Side-chain swaps in a minibinder against dihydrodipicolinate reductase

The surface this binder covers is a patch of strands and loops on a Paracoccaceae protein annotated as dihydrodipicolinate reductase. It mixes hydrophobic side chains with glycines, serines and positively charged residues. The binder is a helical miniprotein of 66 residues.

Target sequence: MRKLTTALALTAATLTVTALPATAEILSRDRIAKEIIGKPLTTSRKGMTVHLQYNTNGTVRMKAFIISGSGTWKYNDDGICMNMTSGPKKGETCVTFEHLGGNEYRNSEGMVLAVQE

Starting binder sequence: MSPGEREAFVKFFAKAIHRKSGKDEEEAKRDLREALDKGKKAVAAYLKRFFTKEDMDDLHEELLEN

Here is the predicted structure of the unmutated complex.
Amino acid sequence: MRKLTTALALTAATLTVTALPATAEILSRDRIAKEIIGKPLTTSRKGMTVHLQYNTNGTVRMKAFIISGSGTWKYNDDGICMNMTSGPKKGETCVTFEHLGGNEYRNSEGMVLAVQE
Amino acid sequence: MSPGEREAFVKFFAKAIHRKSGKDEEEAKRDLREALDKGKKAVAAYLKRFFTKEDMDDLHEELLEN
């Protein structure tokens, strides 16, 4: 079988150390409070800019041109959970955040969020 | 709104108008571009011709999907 002879191709495994992934560390609650909460956030969906803000009073607002929504959010163990009052979805949506570098974060649903000044 | 965001807006809503009403997608794009030139109030008025409040809520959810 051809595949049995390919085992020796990877004996140089020591070179793989140079390809370490960027550290993807889930933000602590303290970091979420300092870096995400109260900050204007943007993301891109279907080519449009979506504005999002988790307010310190437990409200959340979302806006994309003429489409808007609002709801509430709360901390959970390792992130936040939110419930939007606009839109048909029921129940909570809970996400964690990881820092990508600079002003950019990724949530656990894969959305890239940029903190605006 | 950047030129790219403008065209993404036109594409998204023209497709939605076609799905809802059967209106020719290219006609809807022209109408949306004309409305955009007039401002947000004109855009809102044009979309209200096709979409109920519930329809707009559904489009909001579609926008947020991956």

At the start, the binder's first three helices gather around the target's Phe65, while the fourth lies against the target's Lys46, Met48, Ile67 and Pro88. All structures and binding effects here are computed from models, and none is measured. Each round makes one or two swaps in the running best, initially the starting design.

Round 1 swaps binder Leu36 to Phe and His60 to Ser. The variant's predicted affinity for the target increases. In helix 2, Phe36 rests on the target's Phe65 as the leucine did, now pairing aromatic rings. In helix 4, Ser60 keeps the histidine's contact with target Ile67 and adds Pro88, while binder Asp57 gains a salt bridge to target Lys90. The smaller serine may let this helix settle closer, though either swap could be responsible for the gain. Both are carried forward.

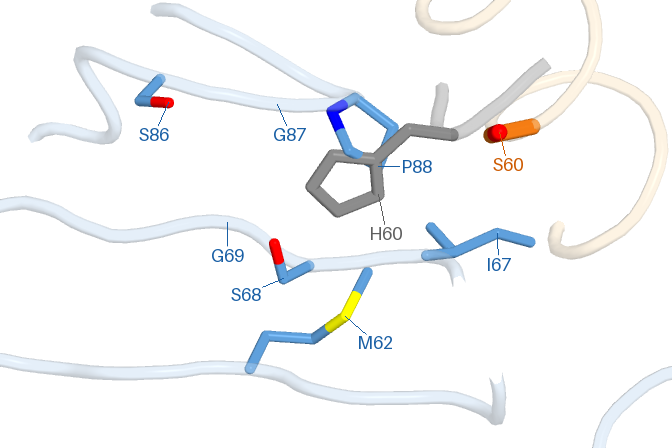
His60 to Ser near target Ile67 and Pro88, with the old side chain gray, the new one orange and target residues blue. Here and below, any dashes link polar atoms that lie close in one sampled model; the text goes by what most predictions agree on, which may be fewer bonds.

Round 2 swaps Leu64 to Tyr and Glu65 to Ala. Engineered into the running best, the pair is predicted to loosen binding. Binder Leu64 only grazes a mostly hydrophobic patch that includes target Val50, Ile67 and Pro88, whereas tyrosine leans on target Arg45, Lys46, Met48 and Ile67. Ala65 gives up the glutamate's contact with target Lys89. The ring may fit awkwardly, or the acid may be missed beside the lysine. Neither swap is kept.

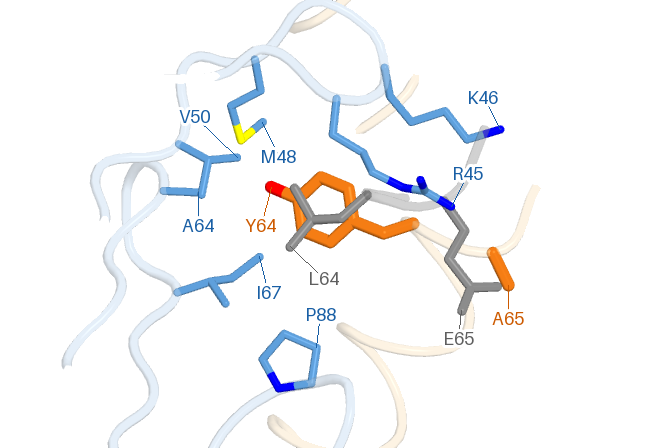
Leu64 to Tyr and Glu65 to Ala, with target Arg45, Lys46, Met48 and Ile67.

Round 3 swaps Lys40 to Glu. With this change, affinity is expected to stay put. Both side chains lie against the target's Phe65 and Ile66 from helix 3, but glutamate turns a like-charge encounter with target Lys63 into a salt bridge. That looks attractive, yet exposed salt bridges often earn little because water already accommodates both charges well, which may be the case here. The running best keeps Lys40.

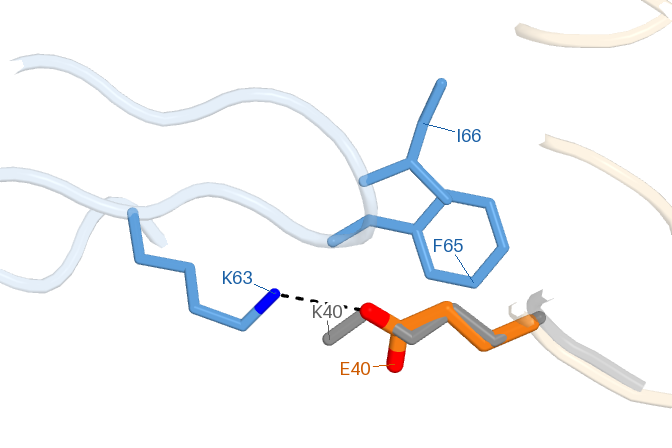
Lys40 to Glu beside target Lys63, Phe65 and Ile66.

Round 4 swaps Leu64 to Gly. Against the target, the glycine form is predicted to perform worse than the running best. Of the leucine's light contacts, only the one with target Arg45 survives. The binder shifts on the surface, and its Asp57 loses the salt bridge to target Lys90. Leucine may help seat helix 4 even with a light touch, and flexible glycine may also fray the helix. Leu64 stays.

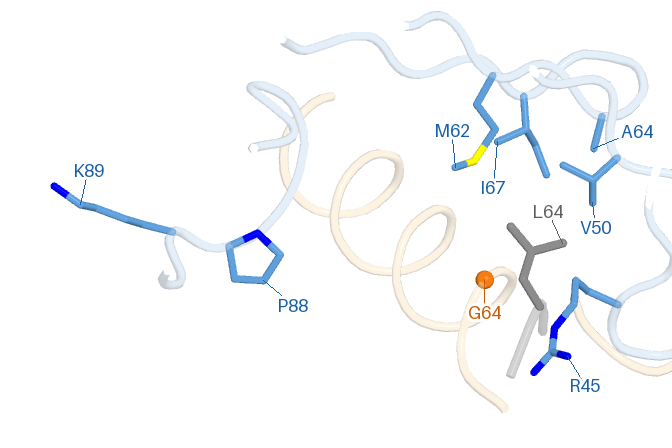
Leu64 to Gly, with target Arg45, Val50, Met62, Ile67 and Pro88.

Round 5 swaps Thr52 to Ser and Glu65 to Asp. Judged against the running best, the variant's modelled hold on the target is firmer. Binder position 52 sits in a loop and makes no lasting contact with the target in either form. The shorter Asp65 leaves target Lys89 and only brushes Arg45 and Lys46. These contacts do not explain the improvement. Both swaps enter the running best.

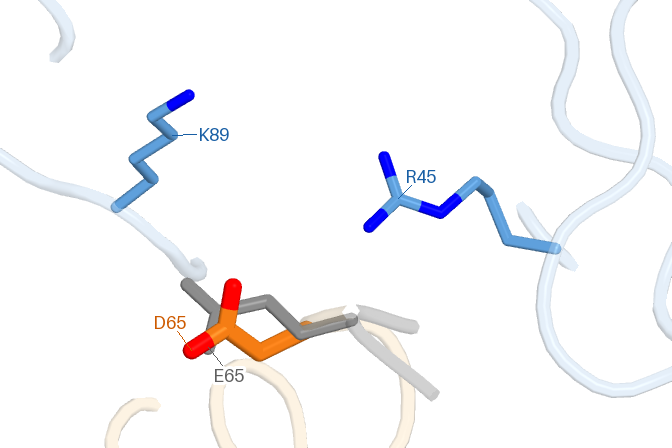
Glu65 to Asp, with target Arg45 and Lys89.

Round 6 swaps Ala44 to Phe and Glu61 to Gln. In the modelled complex, this variant binds far less favorably than the running best. Phe44, in helix 3, touches target Ile66 as alanine did. Gln61, in helix 4, keeps the contacts with target Pro88 and Lys89, including a hydrogen bond to the Lys89 backbone. Elsewhere, the backbone of binder Asn66 loses its hydrogen bond to target Lys46. So large a drop is hard to read from these changes, but crowding at Ile66 and the loss of negative charge beside a lysine are both plausible causes. The pair is discarded.

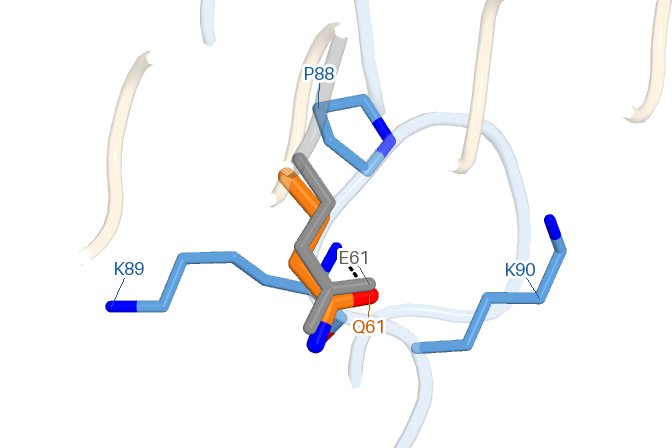
Glu61 to Gln beside target Pro88, Lys89 and Lys90.

Round 7 swaps Phe36 to Tyr and Asn66 to Tyr. The variant's computed affinity is maintained. Tyr36 still sits on the target's Phe65. At the binder's tip, Tyr66 trades the backbone hydrogen bond to target Lys46 for contact with Arg45, Pro88 and Lys89. Gains and losses may cancel, or contacts made by a mobile chain end may count for little. The running best is unchanged.

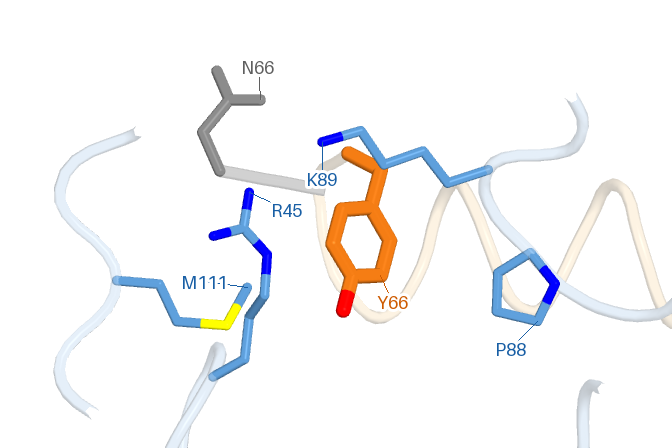
Asn66 to Tyr near target Arg45, Pro88 and Lys89, with the old binder laid onto the new pose.

Round 8 swaps Lys40 to Glu and Ala44 to Gly. Built into the running best, these swaps tighten predicted binding. Glu40 again forms a salt bridge with target Lys63 while lying against Phe65 and Ile66, and Gly44 only skims the Ile66 that alanine pressed on. Since Glu40 alone made no difference in round 3, on an earlier design, the glycine or the combination is the likelier source. A need for room beside Ile66 would also fit the poor result of the variant carrying Phe44. Both swaps are carried forward.

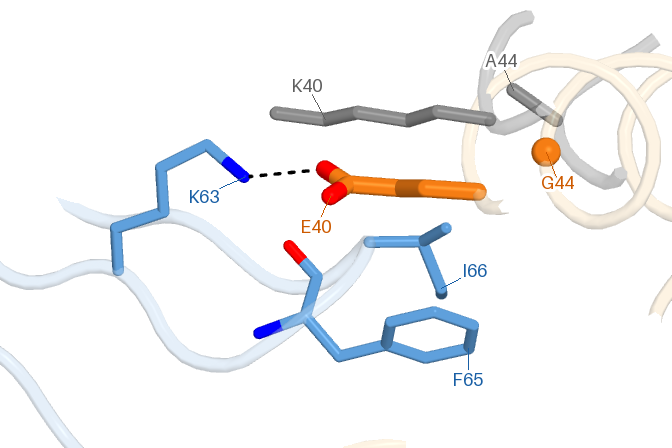
Lys40 to Glu and Ala44 to Gly, with target Lys63, Phe65 and Ile66.

Round 9 swaps Leu63 to Tyr. With tyrosine in place, affinity is expected to increase. The leucine, near the end of helix 4, makes only glancing contact with target Lys46, Met48 and Ile67. Tyrosine lies against Lys46 and hydrogen-bonds to it through its own backbone. An aromatic face suits the long hydrocarbon stem of a lysine, which may steady this edge of the interface. Binder Glu5 and Lys53 also gain hydrogen bonds to the target backbone, at Gly47 and Ser68 respectively. Tyr63 joins the running best.

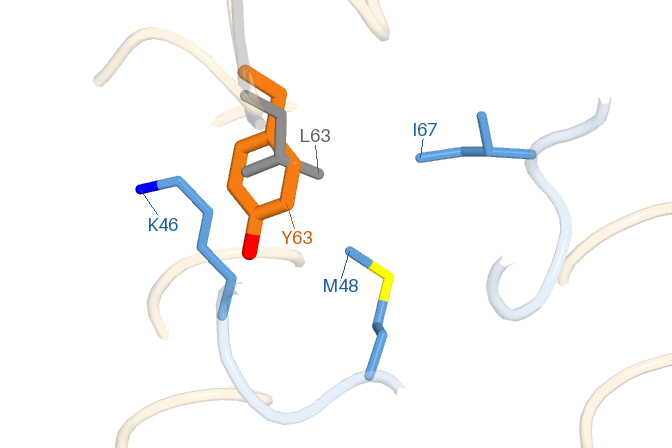
Leu63 to Tyr, with target Lys46, Met48 and Ile67.

Round 10 swaps Phe9 to Leu. The leucine form is predicted to perform worse against the target than the running best. From helix 1, phenylalanine spans the target's Phe65 and Ile66, but leucine reaches only Phe65. Binder Phe13 picks up contact with Ile66, yet Met1 loses touch with target Gly47 and Met48, and Glu5 loses its hydrogen bond to Gly47. Hydrophobic character alone seems insufficient here without the ring's reach. Phe9 stays.

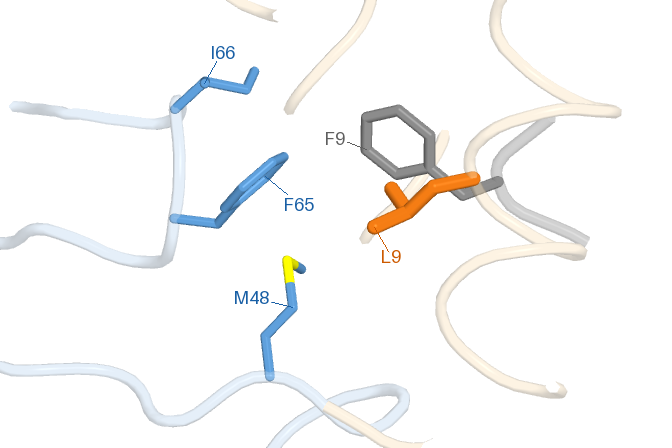
Phe9 to Leu, with target Met48, Phe65 and Ile66.

Round 11 swaps Glu5 to Asp and Asp65 to Gln. Compared with the running best, the variant's modelled hold is neither firmer nor looser. In helix 1, Asp5 still meets target Lys46 and Gly47, but the shorter side chain drops the hydrogen bond to the Gly47 backbone. Gln65 grazes target Arg45 just as aspartate did. Unless the swaps offset each other, neither that bond nor the charge at binder position 65 appears essential. Neither swap is adopted.

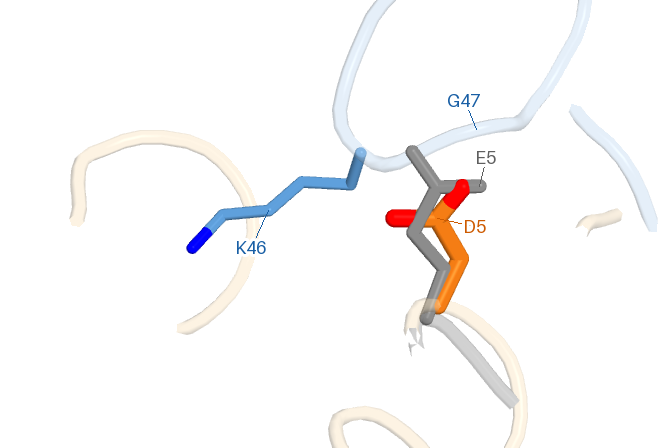
Glu5 to Asp beside target Lys46 and Gly47.

Round 12 swaps Ser60 to Phe. In the computed complex, the variant binds far less favorably than the running best. Serine sits against target Ile67 and Pro88, while phenylalanine leaves Pro88 and spreads across Met48, Phe65, Ile66 and Ile67. Meanwhile, binder Phe9 and Val43 lose target Ile66, and Met1 loses target Phe65. The ring probably wedges into the interface, making its own contacts at the expense of others. Ser60 is retained.

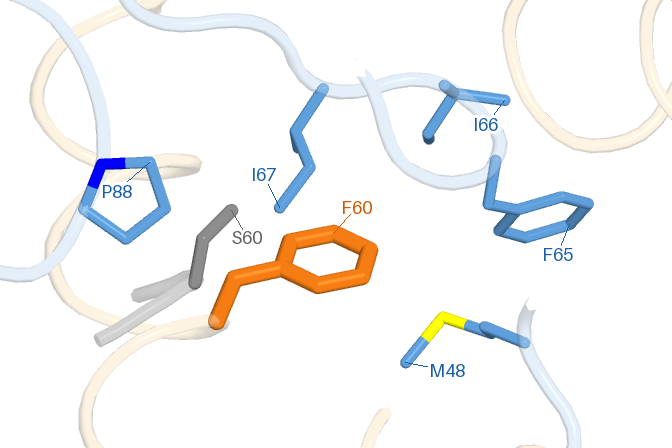
Ser60 to Phe among target Met48, Phe65, Ile66, Ile67 and Pro88.

Round 13 swaps Ser60 to His and Tyr63 to Phe. Predicted affinity for the target decreases sharply. Phe63 keeps the tyrosine's interactions with target Lys46 and adds Met48. His60 exchanges target Pro88 for Ile66, and binder Phe9, Val43 and Leu47 all lose their contact with that isoleucine. The missing tyrosine hydroxyl could contribute, but the resemblance to round 12 points toward bulk at position 60, as does the gain when histidine left in round 1. Both swaps are dropped.

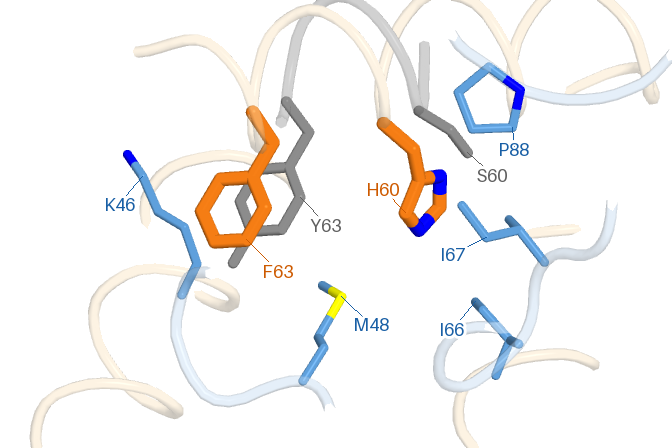
Ser60 to His and Tyr63 to Phe, with target Lys46, Met48, Ile66, Ile67 and Pro88.

Round 14 swaps Leu64 to Lys. Introduced into the running best, the swap greatly loosens predicted binding. The residue's backbone still hydrogen-bonds to target Arg45, but its contact with Pro88 disappears, and binder Val43 parts from target Ile66. Lysine brings a positive charge to a hydrophobic spot flanked by the target's Arg45 and Lys89, a likely mismatch on both counts. Leu64 remains.

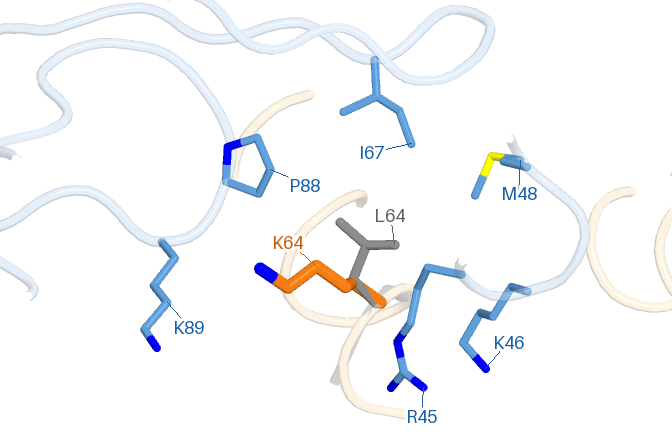
Leu64 to Lys, with target Arg45, Ile67, Pro88 and Lys89.

Round 15 swaps Asp65 to Ser. After this swap, affinity is expected to stay about where it is. Serine, like aspartate, scarcely reaches target Arg45, and no contacts change elsewhere. Together with round 11, this suggests that binder position 65 lies at the rim and accepts several polar residues. The running best keeps Asp65.

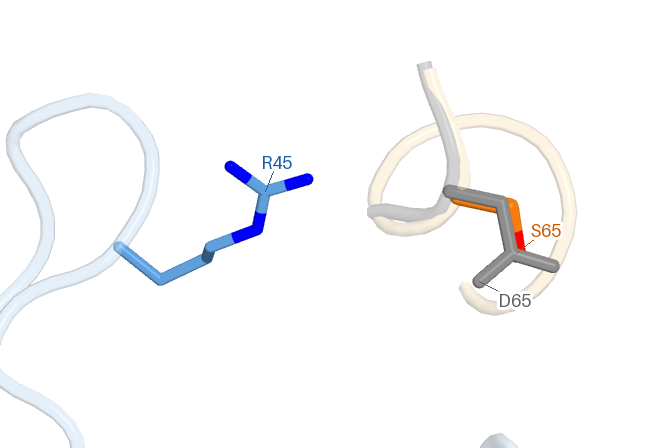
Asp65 to Ser near target Arg45.

Round 16 swaps Glu40 to Ala. Against the target, the alanine form is predicted to perform on a par with the running best. Alanine keeps the contact with target Phe65 and gives up the salt bridge to Lys63. The bridge thus makes little difference whether added or removed, which strengthens the inference that Gly44 mattered in round 8. Glu40 stays.

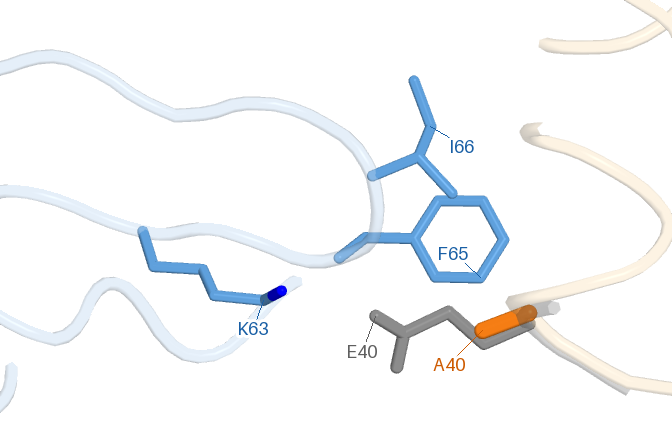
Glu40 to Ala, with target Lys63, Phe65 and Ile66.

The best design overall is the one from round 9. It carries Leu36 to Phe, Lys40 to Glu, Ala44 to Gly, Thr52 to Ser, His60 to Ser, Leu63 to Tyr and Glu65 to Asp. Its predicted binding is far better than that of the starting design, and its interface is modelled with confidence.

Final binder sequence: MSPGEREAFVKFFAKAIHRKSGKDEEEAKRDLREAFDKGEKAVGAYLKRFFSKEDMDDLSEEYLDN

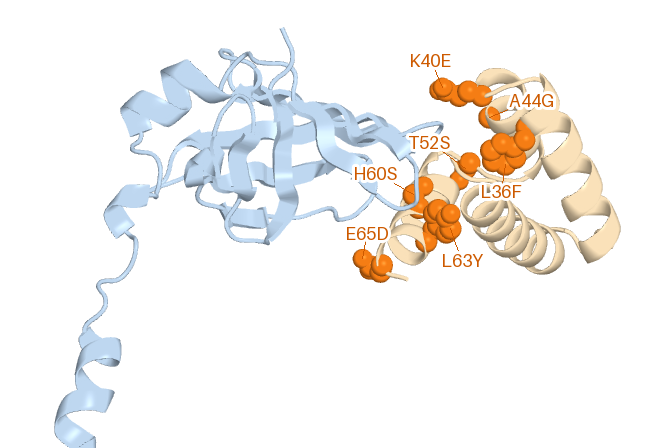
The whole final complex, with the target pale blue, the binder pale orange and the side chains that differ from the start as orange spheres.

The predictions favor a binder that surrounds the target's Phe65 and Ile66 with hydrophobic side chains while leaving them room. Binder Phe9, Phe36, Val43 and Leu47 provide that lining, with phenylalanine preferred over leucine at position 9. Small residues are favored at position 60 and probably at 44. Toward the binder's end, tyrosine at 63 suits target Lys46, and leucine at 64 suits target Pro88. Around this core, binder Lys53, Asp57 and Glu61 make polar contacts with the target stretch from Ser86 to Lys90, though none is tested alone. Binder positions 40 and 65 appear tolerant.

The predictions weigh most heavily against a bulky ring at binder position 60, lysine at 64, and Phe44 combined with Gln61. They also disfavor glycine at 64, and tyrosine there when paired with Ala65. On this surface, they reward a larger side chain only where the existing fit has space for it.